# Antibody recognition of a helix-hairpin-helix domain from Microvirga aerilata

## The starting interface

The target is a helix-hairpin-helix domain-containing protein from Microvirga aerilata, or possibly one domain of it. The binder is an antibody Fv, with heavy-chain residues marked H: and light-chain residues marked L:, numbered sequentially along each chain.

Target sequence: MTGTVTPQASLADAKPLAAAETSLVDLNTASFAQLNSLKGAGALGRAIIKGRPYASVDDLMRKKVLRRTAFEKIKDQVTVR

Starting design, VH then VL: VH: EVQLQESGAELMKPGASVKISCKATGYTFTDYSMEWIKQRPGHSLEWIGEIDTDSGKAYYNEKVKGKVTFTADASSNTAYMQLSSLTSEDSAVYYCARLHRLDFYWGQGTTLTVSS VL: DIELTQSPATLSVTPGDSVSLSCRASQSVGSYLHWYQQKSHESPRLLIKYASTLESGIPSRFSGSGSGTDFTLSINSVETEDFGVYFCQQLLSEVYTFGGGTKLDIK

In silico complex, binder last:
């Protein structure tokens, strides 16, 4: 393992931190609260959880889980592991 | 500045239906969900559900299944909650709230009184 | 649903007193817990987010602590403007829930 990045520092946890160093939120394992904490978007957690599992971030669009406007706001904050 | 303006107080008879509105200003309406919360006198706050204002998809607390219907009109930046088959148990203050990063931004509340 | 139990139900104090209000969750909510103040005929006002983060514009006499299941809101040197009802809210689960409230009365 070579990475220094871990999911422990996901967005909108207990304390807001600088986004440049924040770990990406895993679409398959993130909690409801973590998914609802994504920057620039409303409450997407229910839709994302109902659409699990994901093979890639693009599955959010392929499976019609999110509309394009929501997808574009959060695509750089999320990952699939 | 974010503002949520709810429709005025309602006095209704049992068995009727009512539609409460929540007009949003100060942000892009379709960017955030709208939450609805009930507060009966002397009771705690109860989350009723939410609507995704972009897709129109609504999610309801199971406790209010069949009682409420959410809609949203992006052209007027207004969310709606309709309550049907009113009873005295529906007498409460109803809040709309915008949810962003787990922060609720509350409207002023709409008082509904259901009296025979 | 995650139940939040607040205690005490009512607390009567004199301005200048320091107080602590309890909120206990039926299961862990991590730090996904907010505190609100609600005065008569007003909507709730956010005081503390994520258990311990003071909301902008809230006086520093308010503070929050705890994680998991056991949370405390503290008010150092209560002022007359602080009376009202205080609620906790969890946002971990898909059904957001609130505590029953603690009424802070001025003695």
């Amino acid at each position: 393992m070579t990475g220094t990045v871990t999911p422990q520092a996901s967005l909108a946890d207990a304390k807001p931190l600088a986004a440049a160093e924040t770990s990406l939120v895993d679409l398959n394992t993130a909690s409801f609260a973590q998914l609802n904490s994504l920057k620039g978007a409303g409450a997407l957690g229910r839709a994302i959880i109902k659409g699990r599992p994901y093979a890639s971030v693009d599955d959010l669009m392929r499976k019609k889980v999110l509309r394009r406007t929501a997808f574009e706001k959060i695509k750089d904050q999320v990952t699939v592991r | 500045e974010v503002q949520l303006q709810e429709s005025g107080a309602e006095l209704m008879k049992p068995g009727a239906s009512v539609k409460i509105s929540c007009k949003a200003t100060g942000y892009t309406f379709t960017d955030y969900s709208m939450e609805w919360i009930k507060q009966r006198p002397g009771h705690s706050l109860e989350w009723i559900g939410e609507i995704d204002t972009d897709s129109g998809k609504a999610y309801y607390n199971e406790k209010v299944k069949g009682k409420v219907t959410f809609t949203a009109d992006a052209s007027s930046n207004t969310a709606y909650m309709q309550l049907s088959s009113l009873t005295s148990e529906d007498s409460a203050v109803y809040y709309c709230a915008r949810l962003h990063r787990l922060d609720f931004y509350w409207g002023q509340g709409t008082t509904l009184t259901v009296s025979s | 649903d995650i139940e939040l139990t607040q205690s005490p139900a009512t607390l009567s104090v004199t301005p200048g007193d320091s107080v602590s209000l309890s909120c206990r969750a039926s299961q862990s909510v991590g730090s996904y817990l907010h505190w609100y103040q609600q005065k008569s005929h007003e909507s709730p006002r956010l005081l503390i987010k994520y258990a311990s983060t003071l909301e902008s514009g809230i006086p520093s006499r308010f503070s929050g602590s705890g994680s998991g299941t056991d949370f405390t809101l503290s008010i150092n040197s209560v002022e007359t403007e602080d009376f009202g009802v205080y609620f906790c809210q969890q946002l971990l689960s898909e059904v957001y829930t609130f505590g029953g409230g603690t009424k802070l009365d001025i003695k």

Every structure here is a model, and every effect on binding is read from a structure prediction model's scoring of the interface, not from an experiment.

The starting design sits across three target helices and the loops between them. H:Asp31 forms a salt bridge with target Lys73, H:Glu50 one with target Arg46, and H:Asp54 one with target Arg67. In CDR-H3, the H:Arg101 side chain hydrogen-bonds to the backbone of target Ser37, and H:Leu102 packs on target Ala33 and Asn36. The light chain covers target Phe32 with L:Glu94 and L:Tyr96, and target Ala33 with L:Tyr32. Each variant below is built on the incumbent, the best design so far, which at first is this one.

## CDR-H1 and CDR-H3 at the glycine-rich loop

The first variant carries H:Ser33Arg + H:Leu99Val + L:Ser93Asn. It is a poorer predicted binder, and the starting design remains the incumbent. H:Ser33 only grazes target Gly42 and Ala43, whereas H:Arg33 packs on Ala43 and hydrogen-bonds to its backbone. H:Val99 keeps a slight touch on Ala43 but loses the one on Gly42, and L:Asn93 still brushes Phe32. These contacts do not explain the decline, and the three mutations cannot be separated.

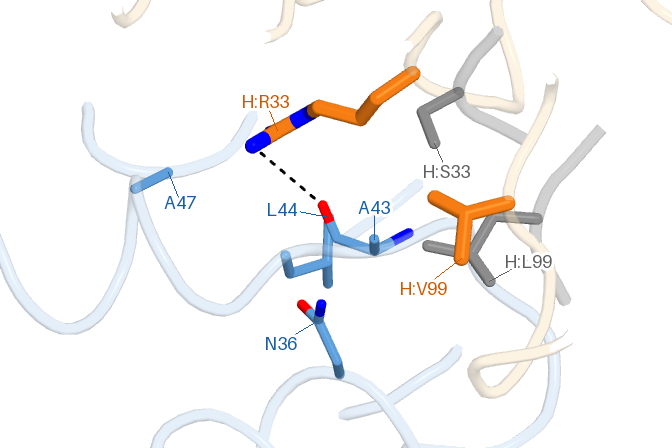
H:Ser33Arg and H:Leu99Val near target Asn36, Ala43, Leu44 and Ala47, with old side chains in gray, new ones in orange and target residues in blue. Dashes in these pictures mark polar contacts in a single prediction; only those that persist from model to model count as bonds in the text.

## CDR-H2 over the Arg67 loop and Lys50

The next variant combines H:Asp54Asn + H:Lys57Tyr + H:Leu99Asp. The modelled interface improves, and this becomes the incumbent. H:Asn54 gives up the salt bridge with target Arg67 and the hydrogen bond to Thr69, but still packs on Arg67 and now reaches the backbone of Val65. H:Lys57 has no steady contact, while H:Tyr57 packs on target Lys50. H:Asp99 adds a backbone-to-backbone hydrogen bond with Ala43. In CDR-H1, H:Tyr32 gains a hydrogen bond to Lys73. A tyrosine can probably pack on a lysine without the repulsion a second lysine would bring, though the gain belongs to the set.

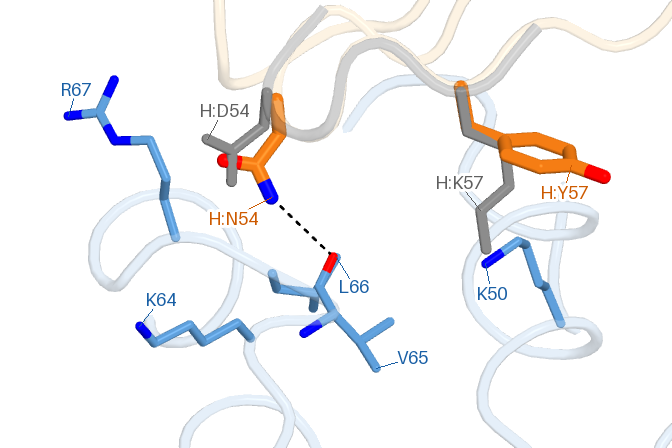
H:Asp54Asn and H:Lys57Tyr near target Lys50, Lys64, Val65, Leu66 and Arg67, with the old binder laid onto the new pose.

## The tip of CDR-H3

Here the mutations are H:Arg101Trp + H:Leu102Phe + L:Ser93Thr. Together they are predicted to be strongly deleterious, and the incumbent stays. In the incumbent, H:Arg101 hydrogen-bonds to the backbone of target Ser37 and packs on Ser37 and Lys39, although its positive charge lies close to that of Lys39. H:Leu102 makes no steady contact, and L:Ser93 only grazes Phe32. The model gives the variant no reliable placement, so there are no new contacts to interpret and no single mutation to blame.

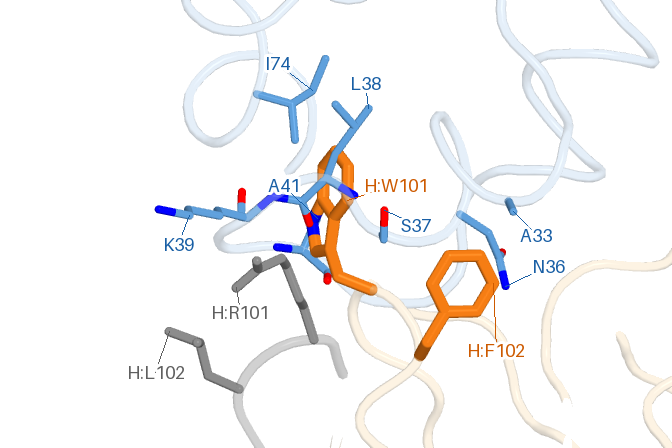
H:Arg101Trp and H:Leu102Phe near target Ala33, Asn36, Ser37, Leu38, Lys39, Ala41 and Ile74, with the variant laid onto the earlier design's pose.

The following variant joins H:Asn54Glu + H:Asp99Phe + L:Glu94Asn. Its modelled interface deteriorates, so it is not carried forward. H:Glu54 packs on target Arg67 and hydrogen-bonds to Thr69, but the bond to the backbone of Val65 is gone. H:Phe99 packs on Asn36, Gly42 and Ala43 in place of the backbone pairing of H:Asp99 with Ala43. L:Asn94 keeps its packing on Phe32 and its own backbone's hydrogen bond to Arg46. H:Thr30 and H:Asp31 lose their hydrogen bonds to Arg67 and Thr69, which may offset the new packing.

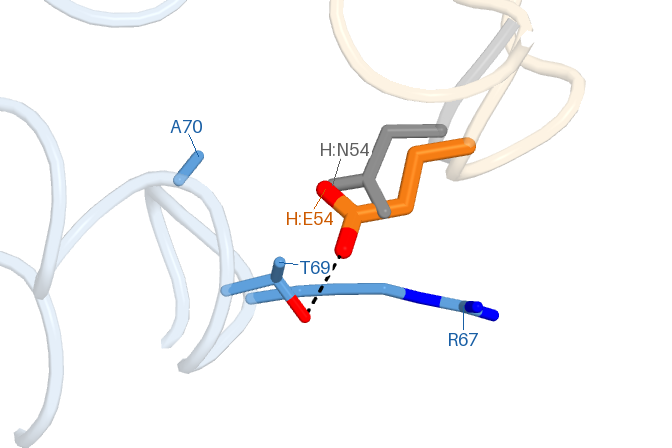
H:Asn54Glu near target Arg67, Thr69 and Ala70, with the old binder laid onto the new pose.

H:Arg101Trp returns in the next variant, now as H:Arg101Trp + L:Leu91Met + L:Leu92Ala. This is a better predicted binder and becomes the incumbent. H:Trp101 keeps the side-chain hydrogen bond to the backbone of target Ser37 and the packing on Lys39, and its backbone pairs with that of Ala41. L:Met91 and L:Ala92 still only graze the target, while L:Tyr96 now packs on and hydrogen-bonds to Arg46. Removing a positive charge from beside Lys39 plausibly helps, but the light-chain mutations may contribute too.

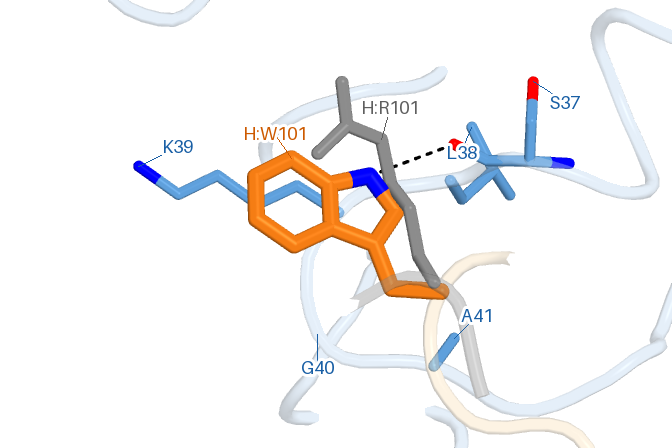
H:Arg101Trp near target Ser37, Leu38, Lys39, Gly40 and Ala41, with the old binder laid onto the new pose.

## CDR-H1 beside Lys73

The mutations in this variant are H:Asp31Glu + H:Asp99Glu + L:Tyr32Glu. The combination is predicted to be strongly deleterious, leaving the incumbent in place. H:Asp31 holds a salt bridge with target Lys73, a hydrogen bond to Thr69 and packing on Thr69 and Ala70. H:Asp99 lightly touches the glycine-rich loop, and L:Tyr32 packs on Ala33. No trustworthy pose emerges for the variant. A charged glutamate is probably a poor substitute for tyrosine against the small, apolar Ala33, but the longer acids in the heavy chain could matter as much.

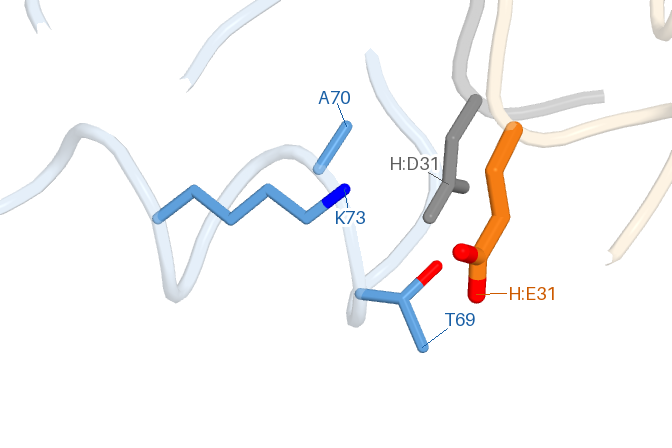
H:Asp31Glu near target Thr69, Ala70 and Lys73, with the variant laid onto the earlier design's pose.

## CDR-H2 along the Arg46 and Lys50 helix

A single mutation comes next: H:Tyr57Asp. It is predicted to be deleterious, and H:Tyr57 is retained. H:Asp57 still packs on target Lys50 and even forms a salt bridge with it. Elsewhere, L:Tyr96 stops packing on Arg46, while H:His100 gains a hydrogen bond to the backbone of Gly40. The broad aromatic ring of tyrosine may be worth more here than the paired charge.

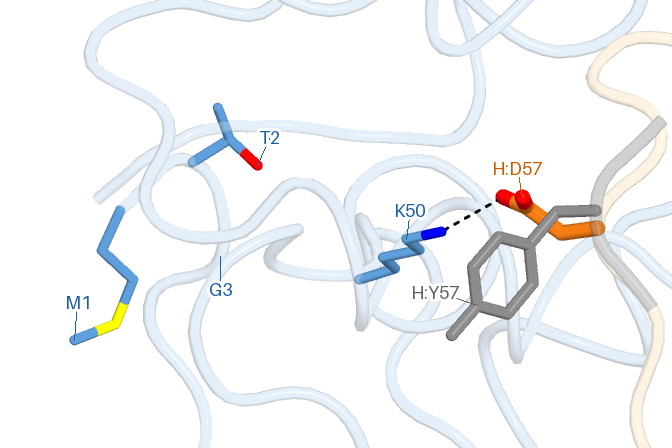
H:Tyr57Asp near target Met1, Thr2, Gly3 and Lys50.

The variant H:Ser55Phe + H:Ala58Val + H:Tyr59Trp is predicted to be neutral overall, and the incumbent stays. H:Phe55 packs on target Lys64, Val65, Leu66 and Arg67, where H:Ser55 makes no steady contact. H:Val58, like the alanine before it, reaches nothing. H:Trp59 stays on Arg46 but exchanges Lys50 for Ala47. Meanwhile H:Tyr57 leaves Lys50, and H:Asn54 loses its bond to the backbone of Val65. The gains and losses appear to cancel.

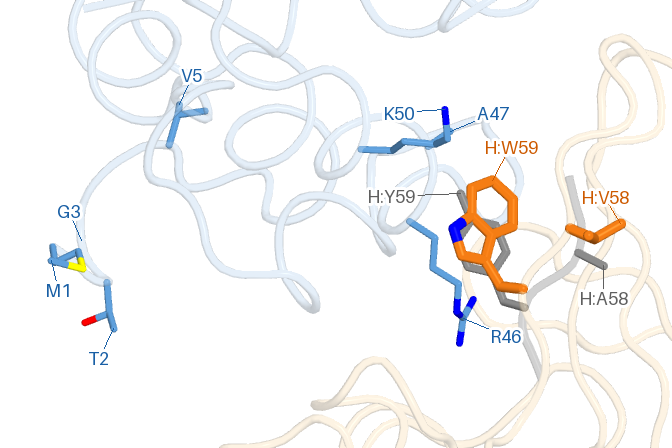
H:Tyr59Trp and H:Ala58Val near target Met1, Thr2, Gly3, Val5, Arg46, Ala47 and Lys50.

Another variant brings together H:Tyr57Lys + L:Ala92Tyr + L:Val95Pro. It is a far poorer predicted binder and is set aside. The antibody adopts a different pose, in which L:Tyr92 packs on target Arg62 and hydrogen-bonds to it through its backbone. H:Lys57 and L:Pro95 make no steady contact. With the whole placement changed, the contacts cannot show which mutation is responsible.

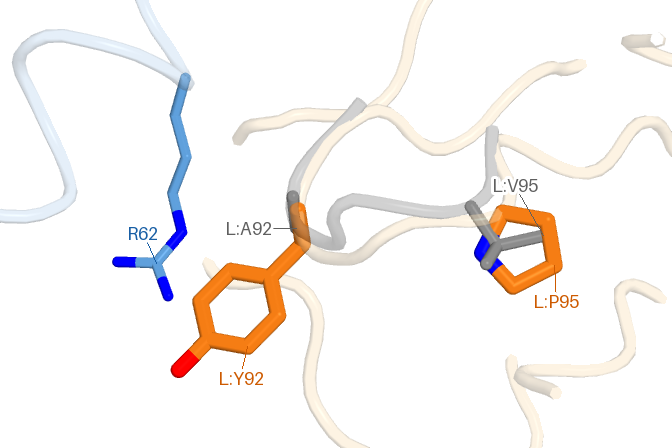
L:Ala92Tyr and L:Val95Pro near target Arg62, with the old binder laid onto the new pose.

H:Tyr57Lys is then tested alone. The modelled interface deteriorates greatly, and H:Tyr57 stays. The packing on target Lys50 gives way to two positive charges close together. H:Asp31 also loses its packing on Thr69 and Ala70, and H:Asn54 its bond to the backbone of Val65. Charge repulsion is the likely reason, and here the effect belongs to this one mutation.

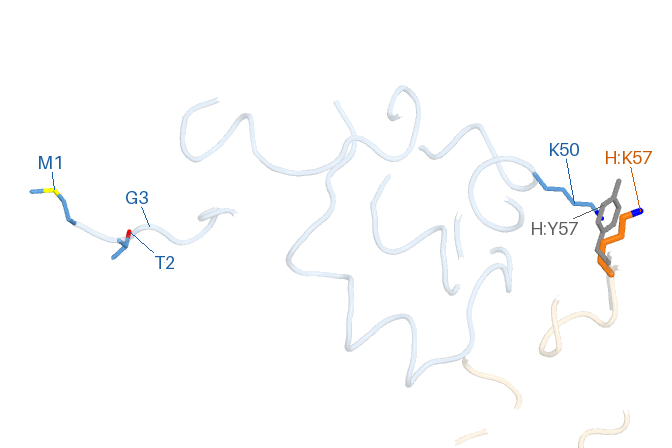
H:Tyr57Lys near target Met1, Thr2, Gly3 and Lys50.

The next variant contains H:Ala58Leu + H:Tyr59Asp + L:Tyr50Leu. It is predicted to be strongly deleterious, so the incumbent is unchanged. H:Asp59 gains a salt bridge with target Arg46 but no longer packs on Lys50. H:Leu58 finds no contact, and L:Leu50 loses the packing of L:Tyr50 on Ser37. The pose shifts, and H:Tyr32 loses its hydrogen bond to Lys73. The new salt bridge evidently does not compensate, though the cause remains shared among the three.

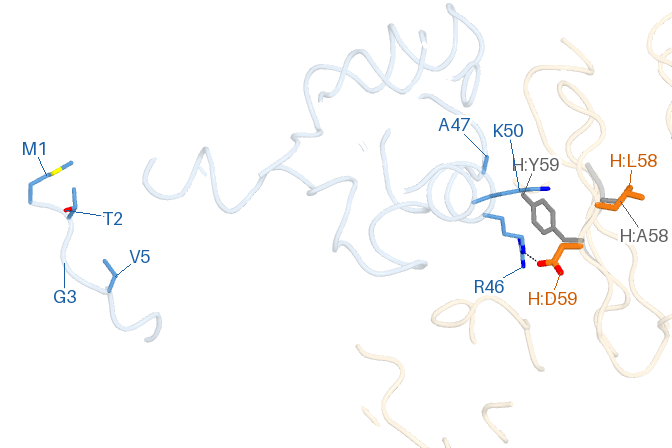
H:Tyr59Asp and H:Ala58Leu near target Met1, Thr2, Gly3, Val5, Arg46, Ala47 and Lys50.

## CDR-H3 against Asn36 and Ser37

H:Leu102His is made alone. It is predicted to be beneficial and enters the incumbent. H:Leu102 has no steady contact in the preceding design, whereas H:His102 hydrogen-bonds to the backbone of target Asn36 and to Ser37, and packs on Ser37. A polar ring probably suits this polar patch better than an aliphatic side chain.

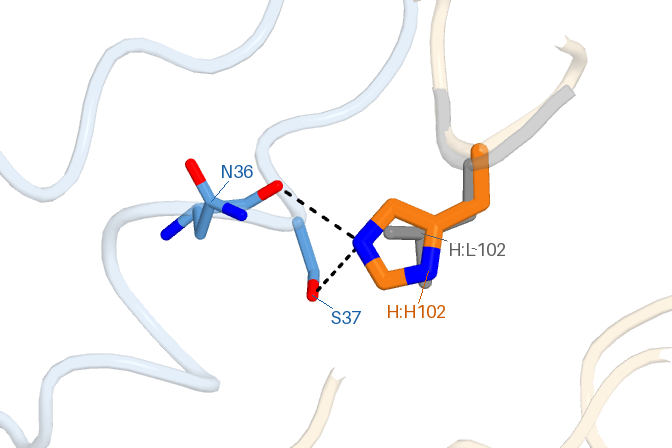
H:Leu102His near target Asn36 and Ser37.

## Both chains around Lys73, Arg46 and Phe32

In the variant H:Tyr32Glu + L:Tyr50Gln + L:Glu94Asp, the modelled interface deteriorates, and none of the three is kept. H:Glu32 still packs on target Gly42 and replaces a hydrogen bond to Lys73 with a salt bridge. L:Gln50 grazes Ser37 as tyrosine does, and L:Asp94 preserves the contacts with Phe32 and Arg46. The one listed loss is the bond from H:His102 to the backbone of Asn36, which may contribute but hardly settles the cause.

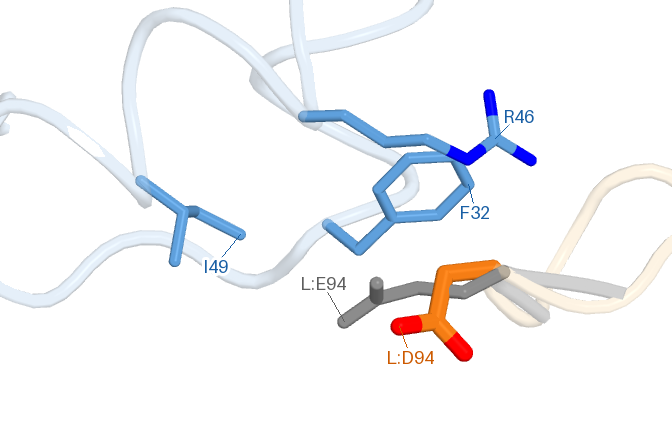
L:Glu94Asp near target Phe32, Arg46 and Ile49.

H:Tyr59Leu + L:Tyr50Phe + L:Ser52Arg follows, and it is a far poorer predicted binder than the incumbent, which stays. H:Leu59 still packs on target Arg46, L:Phe50 still grazes Ser37, and L:Arg52 touches nothing steadily. The pose shifts: H:Trp101 moves onto Ala33 and Asn36, while H:Asp31 loses its packing on Thr69 and Ala70 and H:Tyr32 its bond to Lys73. The contacts at the mutated positions do not account for so large a drop.

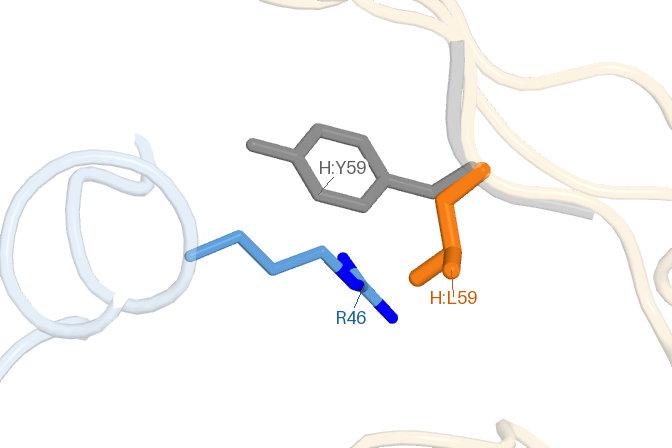
H:Tyr59Leu near target Arg46, with the old binder laid onto the new pose.

The variant H:Tyr32Lys + H:Asp99Ser + L:Tyr96Trp is predicted to be strongly deleterious, and the incumbent stands. H:Lys32 places a positive charge near target Lys73, and the salt bridge from H:Asp31 to that lysine disappears. H:Ser99 only grazes the loop that H:Asp99 packs on. L:Trp96 still covers Phe32 and Arg46 but loses the hydrogen bonds to Asn36 and Arg46. Repulsion at Lys73 is a likely contributor, not an isolated cause.

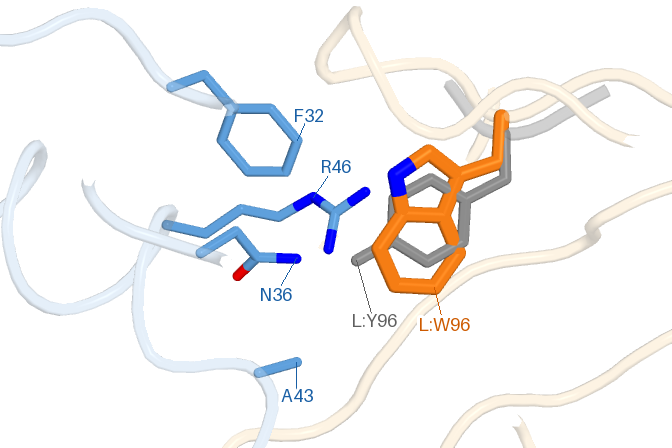
L:Tyr96Trp near target Phe32, Asn36, Ala43 and Arg46.

## The final interface and what this target wants

The best design overall is the incumbent carrying H:Leu102His, with a large predicted improvement over the start.

Final design, VH then VL: VH: EVQLQESGAELMKPGASVKISCKATGYTFTDYSMEWIKQRPGHSLEWIGEIDTNSGYAYYNEKVKGKVTFTADASSNTAYMQLSSLTSEDSAVYYCARDHWHDFYWGQGTTLTVSS VL: DIELTQSPATLSVTPGDSVSLSCRASQSVGSYLHWYQQKSHESPRLLIKYASTLESGIPSRFSGSGSGTDFTLSINSVETEDFGVYFCQQMASEVYTFGGGTKLDIK

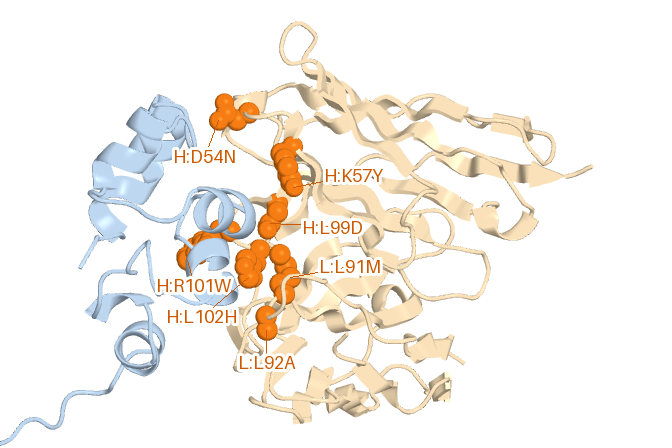
The whole final complex, with the target in pale blue, the binder in pale orange and the side chains that differ from the start as orange spheres.

The predictions favor a binder that meets this target's basic surface with well-placed acids and aromatic or polar side chains. The clearest lessons come from mutations made alone. Position H:57 wants tyrosine over target Lys50: aspartate is worse despite its salt bridge, and lysine is much worse. Position H:102 favors histidine over leucine, beside Asn36 and Ser37.

Other preferences are less certain because mutations came together. Tryptophan at H:101 belongs to one improved design and one failed one, so its value may depend on its partners. Asparagine at H:54 and aspartate at H:99 arrive with an improvement, and no replacement tried later does better. H:Asp31 and H:Tyr32 serve Lys73, H:Glu50 and H:Tyr59 serve Arg46, and L:Tyr32, L:Glu94 and L:Tyr96 cover Ala33, Phe32 and Arg46. Tryptophan at H:59 looks tolerable within a neutral set.

What to avoid, above all, is a lysine facing target Lys50, and probably one facing Lys73. Nor should a new salt bridge or extra packing be taken as improvement in itself, since several variants gain one and are still predicted to bind less well.